Mutating an antibody Fv against an S4 domain protein

The surface covered by the Fv combined charged helical stretches with an adjoining loop that offered nonpolar side chains and exposed backbone. It belonged to an RNA-binding S4 domain protein from Eubacteriales. Nothing was assayed: all structures and effects on binding were model predictions.

Target: MAEPIEIQTPFIKLEQLLKLAGAFPTGGGCKEAIQSGQVQVNGAVCLLRGKKLHPGDQVTCGGHIWQVITP

Starting Fv: VH: EVQLVESGGGLVQPGGSLRLSCAASGYTLAYHWLHWVRQAPGKGLEWIGGIRSSAGSTIFSPKFKGRFTISADTSKNTAYLQMNSLRAEDTAVYYCARLAGFLSLGYWGQGTLVTVSS VL: DIQMTQSPSSLSASVGDRVTITCRASSSLDDNVLHWYQQKPGKAPKLLIYSASTLQSGVPSRFSGSRSGTDFTLTISSLQPEDFATYYCQQSDKGTTFGQGTKVEIK

Computed backbone of the complex, before any changes:
Amino acid sequence: MAEPIEIQTPFIKLEQLLKLAGAFPTGGGCKEAIQSGQVQVNGAVCLLRGKKLHPGDQVTCGGHIWQVITP
Amino acid sequence: EVQLVESGGGLVQPGGSLRLSCAASGYTLAYHWLHWVRQAPGKGLEWIGGIRSSAGSTIFSPKFKGRFTISADTSKNTAYLQMNSLRAEDTAVYYCARLAGFLSLGYWGQGTLVTVSS
Amino acid sequence: DIQMTQSPSSLSASVGDRVTITCRASSSLDDNVLHWYQQKPGKAPKLLIYSASTLQSGVPSRFSGSRSGTDFTLTISSLQPEDFATYYCQQSDKGTTFGQGTKVEIK
């Protein structure tokens, strides 16, 4: 079941989404998770910290799913 | 509304142990990082560590690793700070705090005072 | 470990003054994972600014934050009586580290 993450902008970068959601306790944790291949965007591994996510996109990491939404 | 309430503080002798509780309401504690921060009288804020129990994850400041442990009881929506081998310099107000977003600490309890004195 | 050094440790100011507090990181922080808190005596800290420059909901616009390299600045454009407090910065890039605090007192 996906946790909704509401954004107030047209998009959010992947690393910023992880920071917003609190997926890891530190910024270094978020960076390492992406660069080590632990994070999927819409079902595909994504290594790009700056990947733009729009409403409707899903991020999966460590068995957790987040969905980007508008207000 | 998110609320955090610490309890379990009090007077304890050096070498003793004490368990603090942080009761959370208005959200499910297991799915969010919950941190412990202390403040000695007249001093600044000092981070101790945190827990995200749904991931089975804890993190500690190197200073506190070994003497302090952090746990949670998801059925009670409560986190705990177990403090062992207490010293006078552990005297402080202990806060629990939850991340509010972008790794900031946006939700704080009122704090509970621990006094370590012979 | 990243150390956060605040300056000044204390300052005295009058209502209406512009107040500037600086927090310096001992090494480069990744992105803007630095936050500012206000604490009044006997109370828990209150989040003012997150991600270096974003105001928390309900925080007056006289508060602002900025970054230049490893230096982060909190500015109060026109000090009000309710702003006399201690201010802390906090980084969340590598662990969690607070600055030592800056006490703002009435002149």
């Amino acid at each position: 079941m996906a946790e909704p993450i509401e954004i107030q902008t047209p998009f959010i970068k992947l690393e910023q989404l992880l920071k917003l959601a609190g997926a890891f306790p530190t910024g270094g944790g978020c960076k390492e998770a992406i660069q080590s291949g632990q994070v999927q965007v819409n079902g595909a591994v994504c290594l790009l910290r700056g990947k733009k996510l729009h409403p409707g996109d899903q991020v999966t990491c460590g068995g957790h799913i987040w969905q980007v939404i508008t207000p | 509304e998110v609320q955090l309430v610490e309890s379990g503080g009090g007077l304890v002798q050096p070498g003793g142990s004490l368990r603090l509780s942080c009761a959370a309401s208005g959200y499910t504690l297991a799915y969010h990082w919950l941190h412990w921060v202390r403040q000695a009288p007249g001093k600044g804020l000092e981070w101790i560590g945190g827990i995200r129990s749904s991931a089975g994850s804890t993190i500690f400041s190197p200073k506190f690793k070994g003497r302090f442990t952090i746990s949670a009881d998801t059925s009670k929506n409560t986190a705990y700070l177990q403090m062992n081998s207490l010293r006078a310099e552990d005297t402080a107000v202990y806060y629990c705090a939850r991340l509010a977003g972008f790794l900031s600490l946006g939700y704080w309890g009122q704090g509970t005072l621990v006094t370590v004195s012979s | 470990d990243i150390q956060m050094t605040q300056s000044p440790s204390s300052l005295s100011a009058s209502v209406g003054d512009r107040v500037t507090i600086t927090c310096r990181a001992s090494s480069s922080l990744d992105d803007n994972v630095l936050h500012w808190y206000q604490q009044k005596p006997g109370k828990a800290p209150k989040l003012l600014i997150y991600s270096a420059s974003t105001l928390q909901s309900g925080v007056p616009s006289r508060f602002s934050g900025s970054r230049s390299g490893t230096d982060f600045t909190l500015t109060i454009s026109s000090l009000q009586p309710e702003d006399f407090a201690t201010y802390y910065c906090q980084q969340s890039d590598k662990g969690t580290t607070f600055g030592q605090g800056t006490k703002v007192e009435i002149k």

Numbering runs sequentially along each chain. Binder residues are marked VH or VL, and unmarked residues belong to the target.

1. VL glycine 95 to leucine changed a CDR-L3 residue that only grazed Thr26. The bottom line was no real change in predicted binding, and the starting Fv remained the current lead. The leucine also just brushed Thr26, so its bulk apparently found little to pack against.

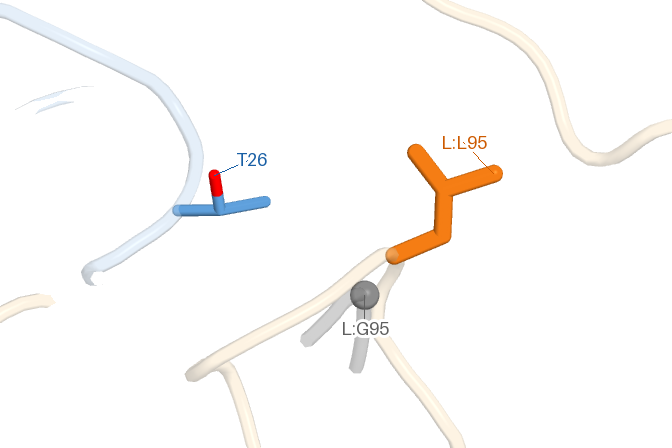
VL glycine 95 to leucine beside Thr26, with the old residue gray, the new one orange and the target blue. The close-ups each come from a single predicted structure, whose polar contacts are dashed; the text follows the consensus of the predictions, so the two can differ.

2. VH serine 54 to asparagine was paired with VL valine 33 to aspartate. The CDR-H2 serine had skimmed His64, and the CDR-L1 valine had rested against helical Lys19. The prediction placed this mutant far above the current lead, and both mutations were carried forward. VL Asp33 formed a salt bridge with Lys19, while VH Asn54 still hardly reached His64. VH Arg52 also gained a hydrogen bond to the Gly22 backbone, and VL Asp30 packed against Lys31. Pairing the lysine's charge was a plausible cause, although neither mutation was tested alone.

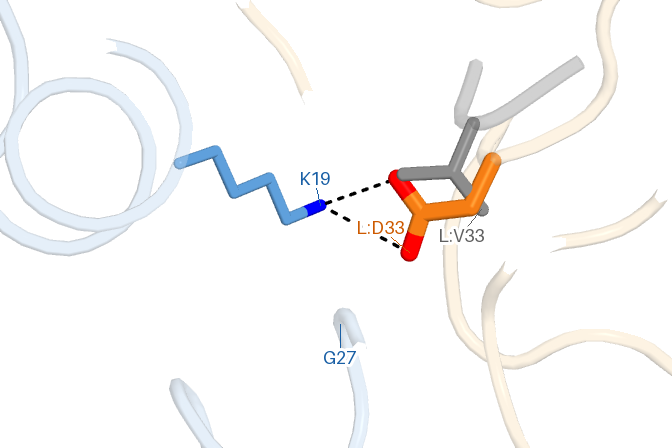
VL valine 33 to aspartate, with Lys19 and Gly27.

3. VH phenylalanine 102 to tryptophan came with VH leucine 103 to asparagine, both in CDR-H3. The phenylalanine had lain against Gln16 and Leu20, making a backbone hydrogen bond with Lys19; the leucine had covered Lys19 and Thr26. The pair yielded a binder predicted to grip far less firmly than the current lead. VH Trp102 preserved its predecessor's contacts and added packing on Lys19. VH Asn103 bonded to the Phe24 backbone but left Lys19, and VL Asp31 lost its hydrogen bond to Gln16. A polar amide may have been a poor cover for the lysine's hydrocarbon stem.

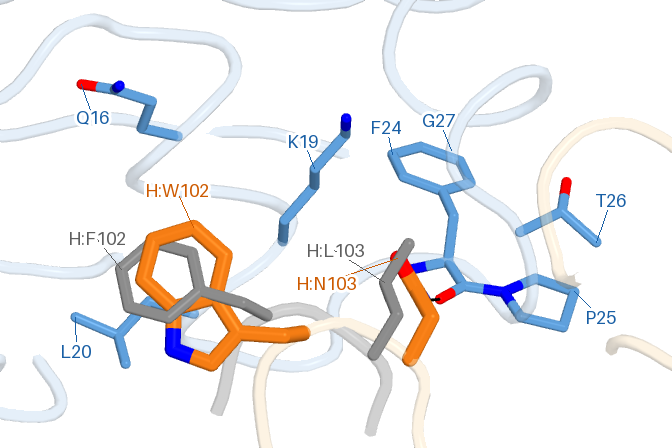
VH phenylalanine 102 to tryptophan and VH leucine 103 to asparagine, with Gln16, Lys19, Leu20, Phe24 and Thr26.

4. VH arginine 52 to serine accompanied VL threonine 54 to arginine. VH Arg52 had formed a salt bridge with Glu3 and a hydrogen bond to the Gly22 backbone; the CDR-L2 threonine had no lasting contact. With both in place, predicted affinity rose, and this mutant became the current lead. Neither new residue touched the target steadily. However, VH Asn54 now hydrogen-bonded to His64 and VH Phe102 packed on Lys19, while some other contacts lapsed. Removing the bulky arginine may have let the loops settle, but the two mutations could not be told apart.

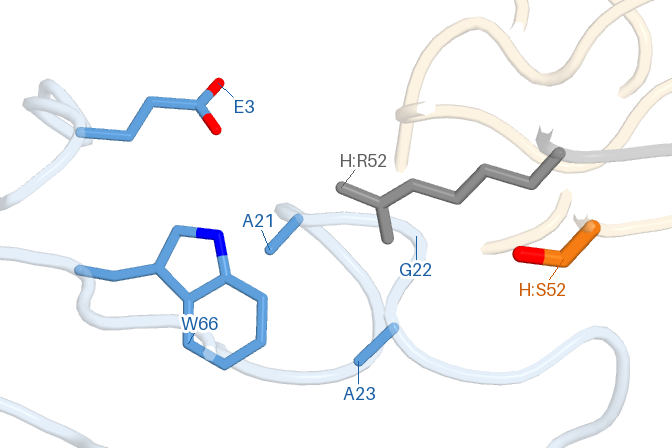
VH arginine 52 to serine, with Glu3, Gly22 and Ala23.

5. VL aspartate 30 to valine was combined with VL glycine 95 to asparagine. The aspartate had bridged to Lys31 and Arg49 despite lying near the like-charged Glu15; the glycine had grazed Thr26. The net result was much poorer predicted binding. VL Val30 scarcely reached Arg49, and VL Asn95 added nothing. VL Asp31 picked up Arg49 but released Gln16. Losing an acid between basic residues seemed the likelier cause.

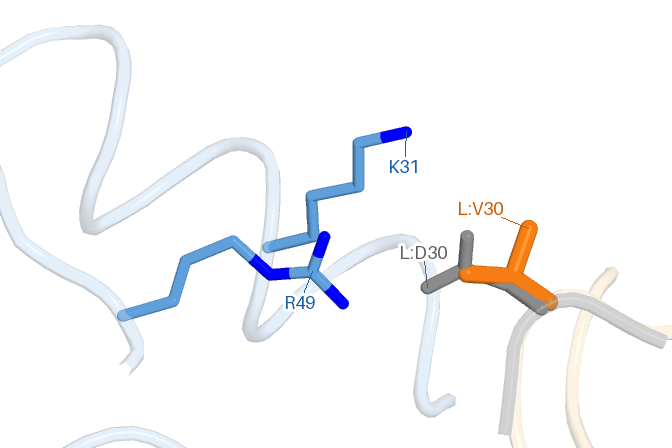
VL aspartate 30 to valine, with Lys31 and Arg49.

6. VL aspartate 33 to glutamate lengthened the acid that paired with Lys19. The mutant was predicted to rank far below the current lead. The salt bridge survived and packing on Lys19 was added, so the contacts did not explain the drop. Perhaps the extra methylene crowded the site.

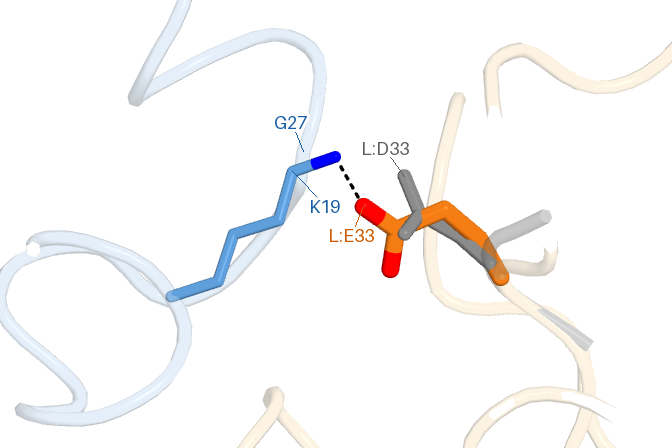
VL aspartate 33 to glutamate, with Lys19 and Gly27.

7. VH leucine 99 to glutamine altered a CDR-H3 residue in faint contact with Gly22 and Phe24. It gave a binder expected to hold the target more firmly, which became the current lead. The glutamine hydrogen-bonded to the Phe24 backbone, probably satisfying a polar group in the target loop that leucine could not.

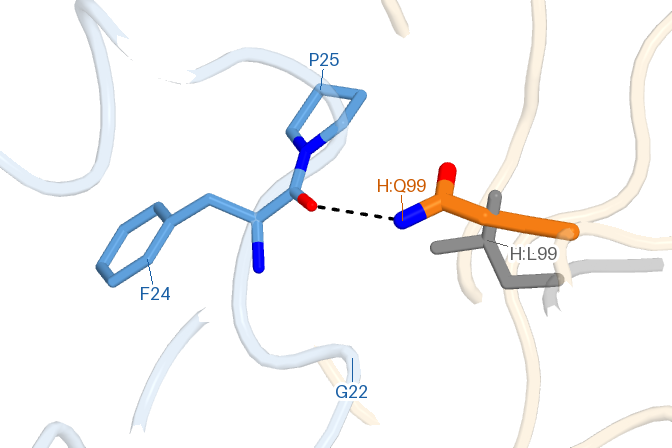
VH leucine 99 to glutamine, with Gly22, Phe24 and Pro25.

8. VH tryptophan 33 to leucine went in with VH glutamine 99 to valine. The CDR-H1 tryptophan had lain against Phe24 and Pro25, and the glutamine had bonded to the Phe24 backbone. With these mutations, predicted affinity fell sharply. No reliable bound arrangement emerged, so new contacts could not be read. Shrinking both residues may have left that loop unsupported.

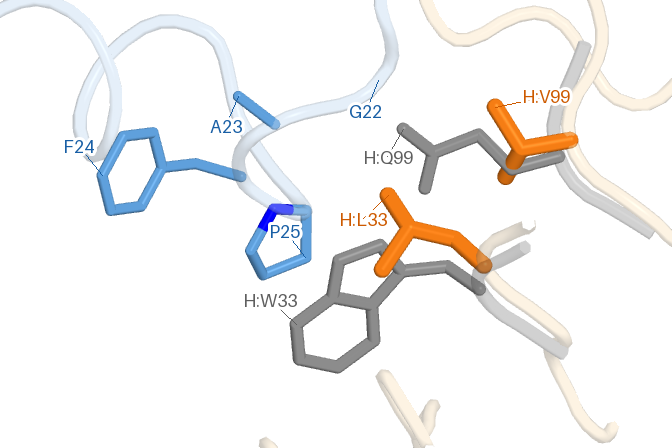
VH tryptophan 33 to leucine and VH glutamine 99 to valine, with Gly22, Phe24 and Pro25.

9. VH tryptophan 33 to leucine was next paired with VL aspartate 31 to histidine. The tryptophan had covered Phe24 and Pro25; the aspartate, close to Glu15, had bonded to Gln16 and formed a salt bridge with Lys19. On balance, predicted binding was far poorer. VH Leu33 still packed on the loop, but VH Gln99 shifted its bond from Phe24 to the Ala21 backbone. VL His31 hydrogen-bonded to Glu15, Lys19 and Arg49. Either the missing ring or the missing charge could have outweighed those new bonds.

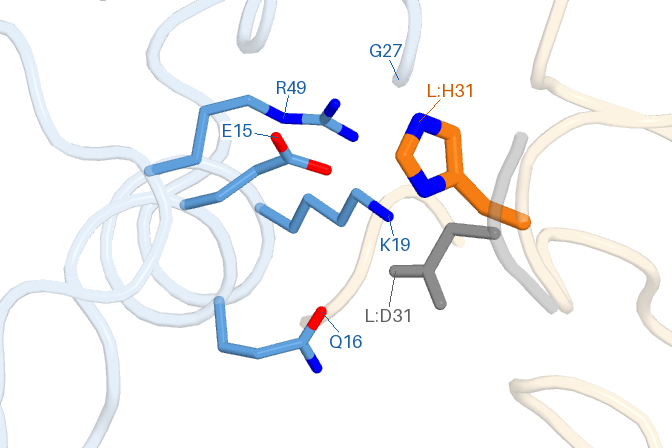
VL aspartate 31 to histidine, with Glu15, Gln16, Lys19 and Arg49.

10. VH phenylalanine 102 to isoleucine was joined by VL aspartate 93 to glycine. The ring had packed against Gln16, Lys19 and Leu20, and the CDR-L3 aspartate had made a backbone hydrogen bond with Gly28. The model put this mutant far below the current lead. It could not be placed on the target with confidence; reduced packing or a floppier CDR-L3 might have been responsible.

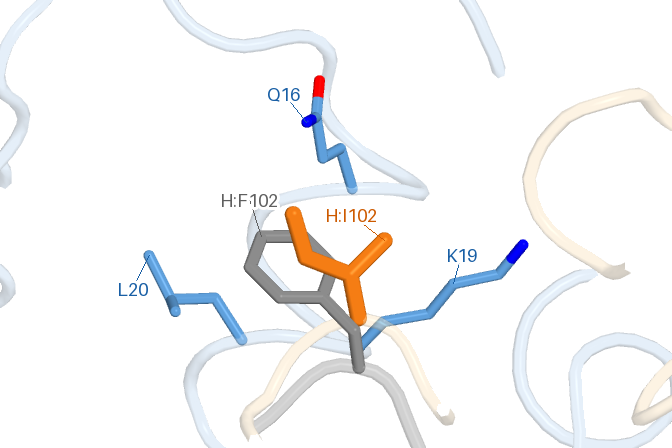
VH phenylalanine 102 to isoleucine, with Gln16, Lys19 and Leu20.

11. VH phenylalanine 102 to tryptophan, now alone, enlarged the ring against Gln16, Lys19 and Leu20. The resulting binder was predicted to grip about as firmly as the current lead, which was retained. The same packing and backbone bond persisted, suggesting room for either aromatic. This pointed to VH Asn103 as the problem in mutant 3, although the background had since changed.

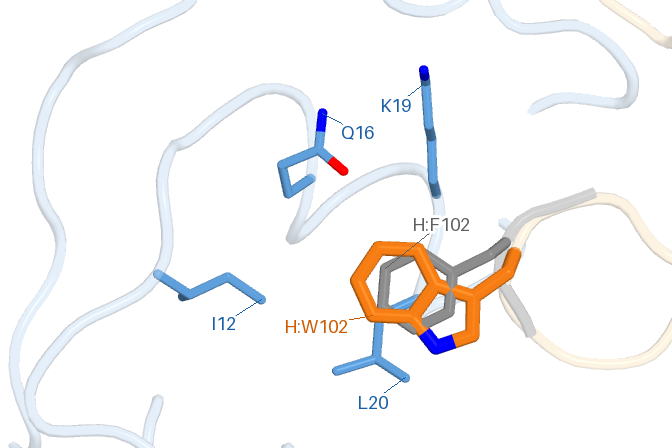
VH phenylalanine 102 to tryptophan, with Ile12, Gln16, Lys19 and Leu20.

12. VH glycine 101 to arginine replaced a CDR-H3 residue that lightly touched Lys19 and Leu20. Once it was introduced, predicted affinity dropped steeply. The arginine packed on Leu20, but may have restricted the loop or brought unwelcome positive charge near Lys19.

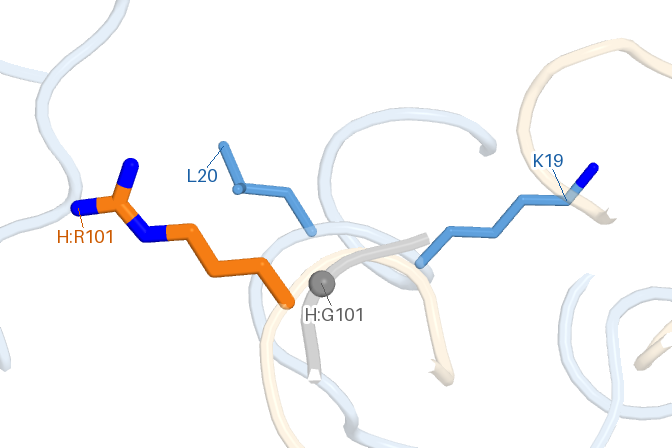
VH glycine 101 to arginine, with Lys19 and Leu20.

13. VH asparagine 54 to serine came with VH leucine 103 to proline. The asparagine had packed on and bonded to His64; the leucine had covered Lys19 and Thr26. The upshot was much weaker predicted binding. VH Ser54 lost the hydrogen bond. VH Pro103 kept the packing and added Pro25, but VH Trp33 left Phe24 and VL Asp31 released Gln16. Despite new contacts from VL, the lost bond or a proline-distorted CDR-H3 may have been costly.

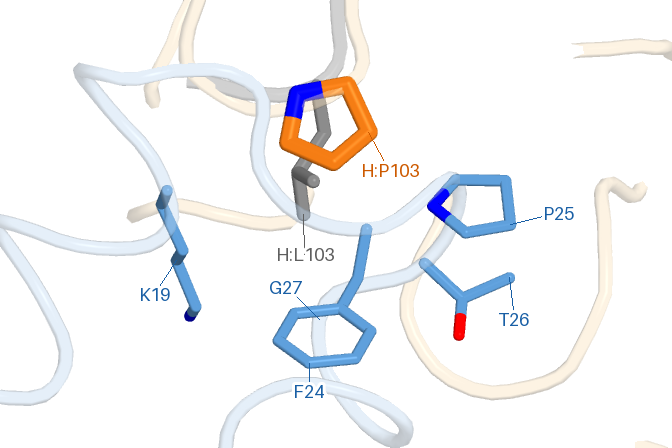
VH leucine 103 to proline, with Lys19, Phe24, Pro25 and Thr26.

14. VH isoleucine 59 to proline was paired with VL glycine 95 to alanine. The CDR-H2 isoleucine had packed on Pro25, and the glycine had brushed Thr26. The mutant's predicted standing was far below the current lead's, with no dependable binding pose. Since VL position 95 had earlier accepted leucine, backbone disruption by the proline was the stronger suspect.

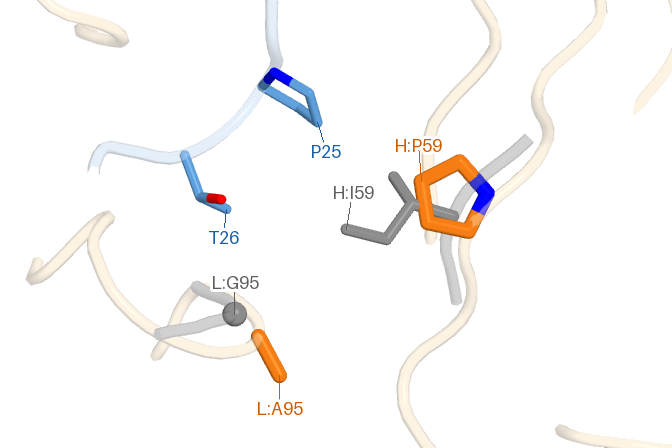
VH isoleucine 59 to proline and VL glycine 95 to alanine, laid onto the current lead's pose beside Pro25 and Thr26.

15. VH leucine 103 to tyrosine put a ring where the leucine had met Lys19 and Thr26. It produced a binder expected to hold far less firmly. The model found no convincing complex, possibly because tyrosine was too large for this space.

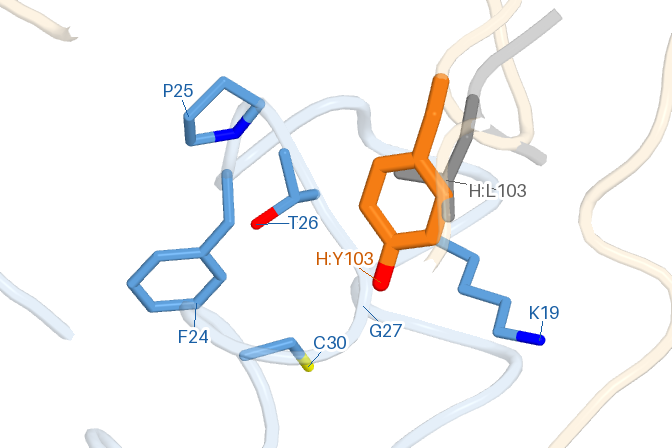
VH leucine 103 to tyrosine, with Lys19, Phe24, Pro25 and Thr26.

16. VH glutamine 99 to serine shortened the side chain that bonded to the Phe24 backbone. With serine there, predicted affinity fell heavily. It made no stable contact, suggesting that this position needed reach as well as polarity.

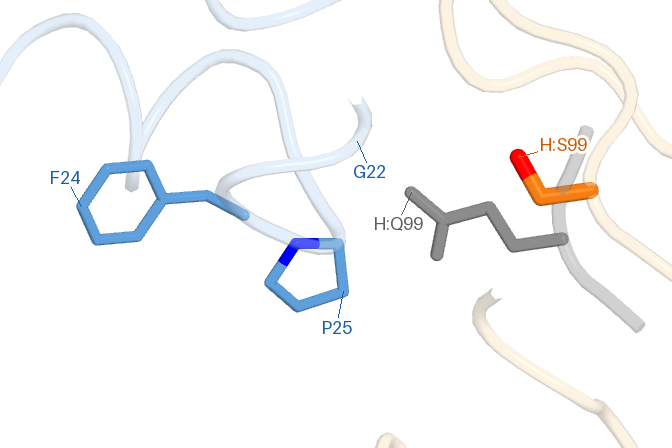
VH glutamine 99 to serine, with Gly22, Phe24 and Pro25.

Mutant 7 was the best overall, with a confidently modelled interface and predicted binding far better than the starting Fv's. It carried VH Ser52, Asn54 and Gln99, and VL Asp33 and Arg54.

Final Fv: VH: EVQLVESGGGLVQPGGSLRLSCAASGYTLAYHWLHWVRQAPGKGLEWIGGISSNAGSTIFSPKFKGRFTISADTSKNTAYLQMNSLRAEDTAVYYCARQAGFLSLGYWGQGTLVTVSS VL: DIQMTQSPSSLSASVGDRVTITCRASSSLDDNDLHWYQQKPGKAPKLLIYSASRLQSGVPSRFSGSRSGTDFTLTISSLQPEDFATYYCQQSDKGTTFGQGTKVEIK

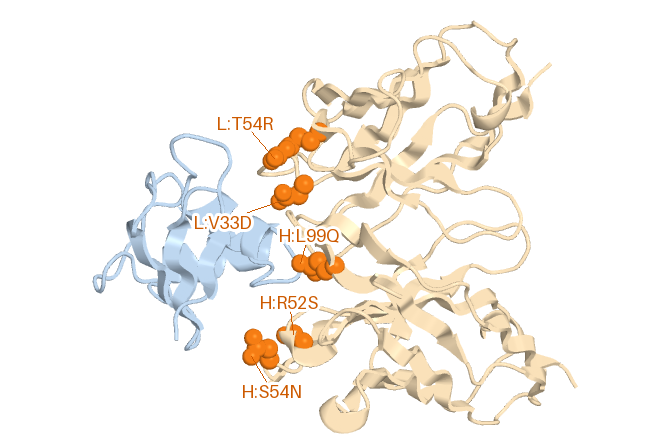
The final complex, with the target pale blue, the binder pale orange and the side chains that differ from the start as orange spheres.

The predictions favored a binder that surrounded Lys19 with short acids at VL 31 and 33, leucine at VH 103, and an aromatic at VH 102 that also covered Gln16 and Leu20. An acid at VL 30 suited Lys31 and Arg49. Along the Phe24–Pro25 loop, the best-supported choice was glutamine at VH 99 to reach the backbone, alongside nonpolar packing from VH Trp33 and Ile59. VH Asn54 met His64, and the CDR-L3 backbone bonded to Gly27 and Gly28.

The predictions argued against lengthening VL Asp33, shortening VH Gln99, or placing arginine at VH 101 or tyrosine at VH 103. Removing the CDR-L1 acids, shrinking the aromatics and introducing prolines also fared badly, though only in paired mutations.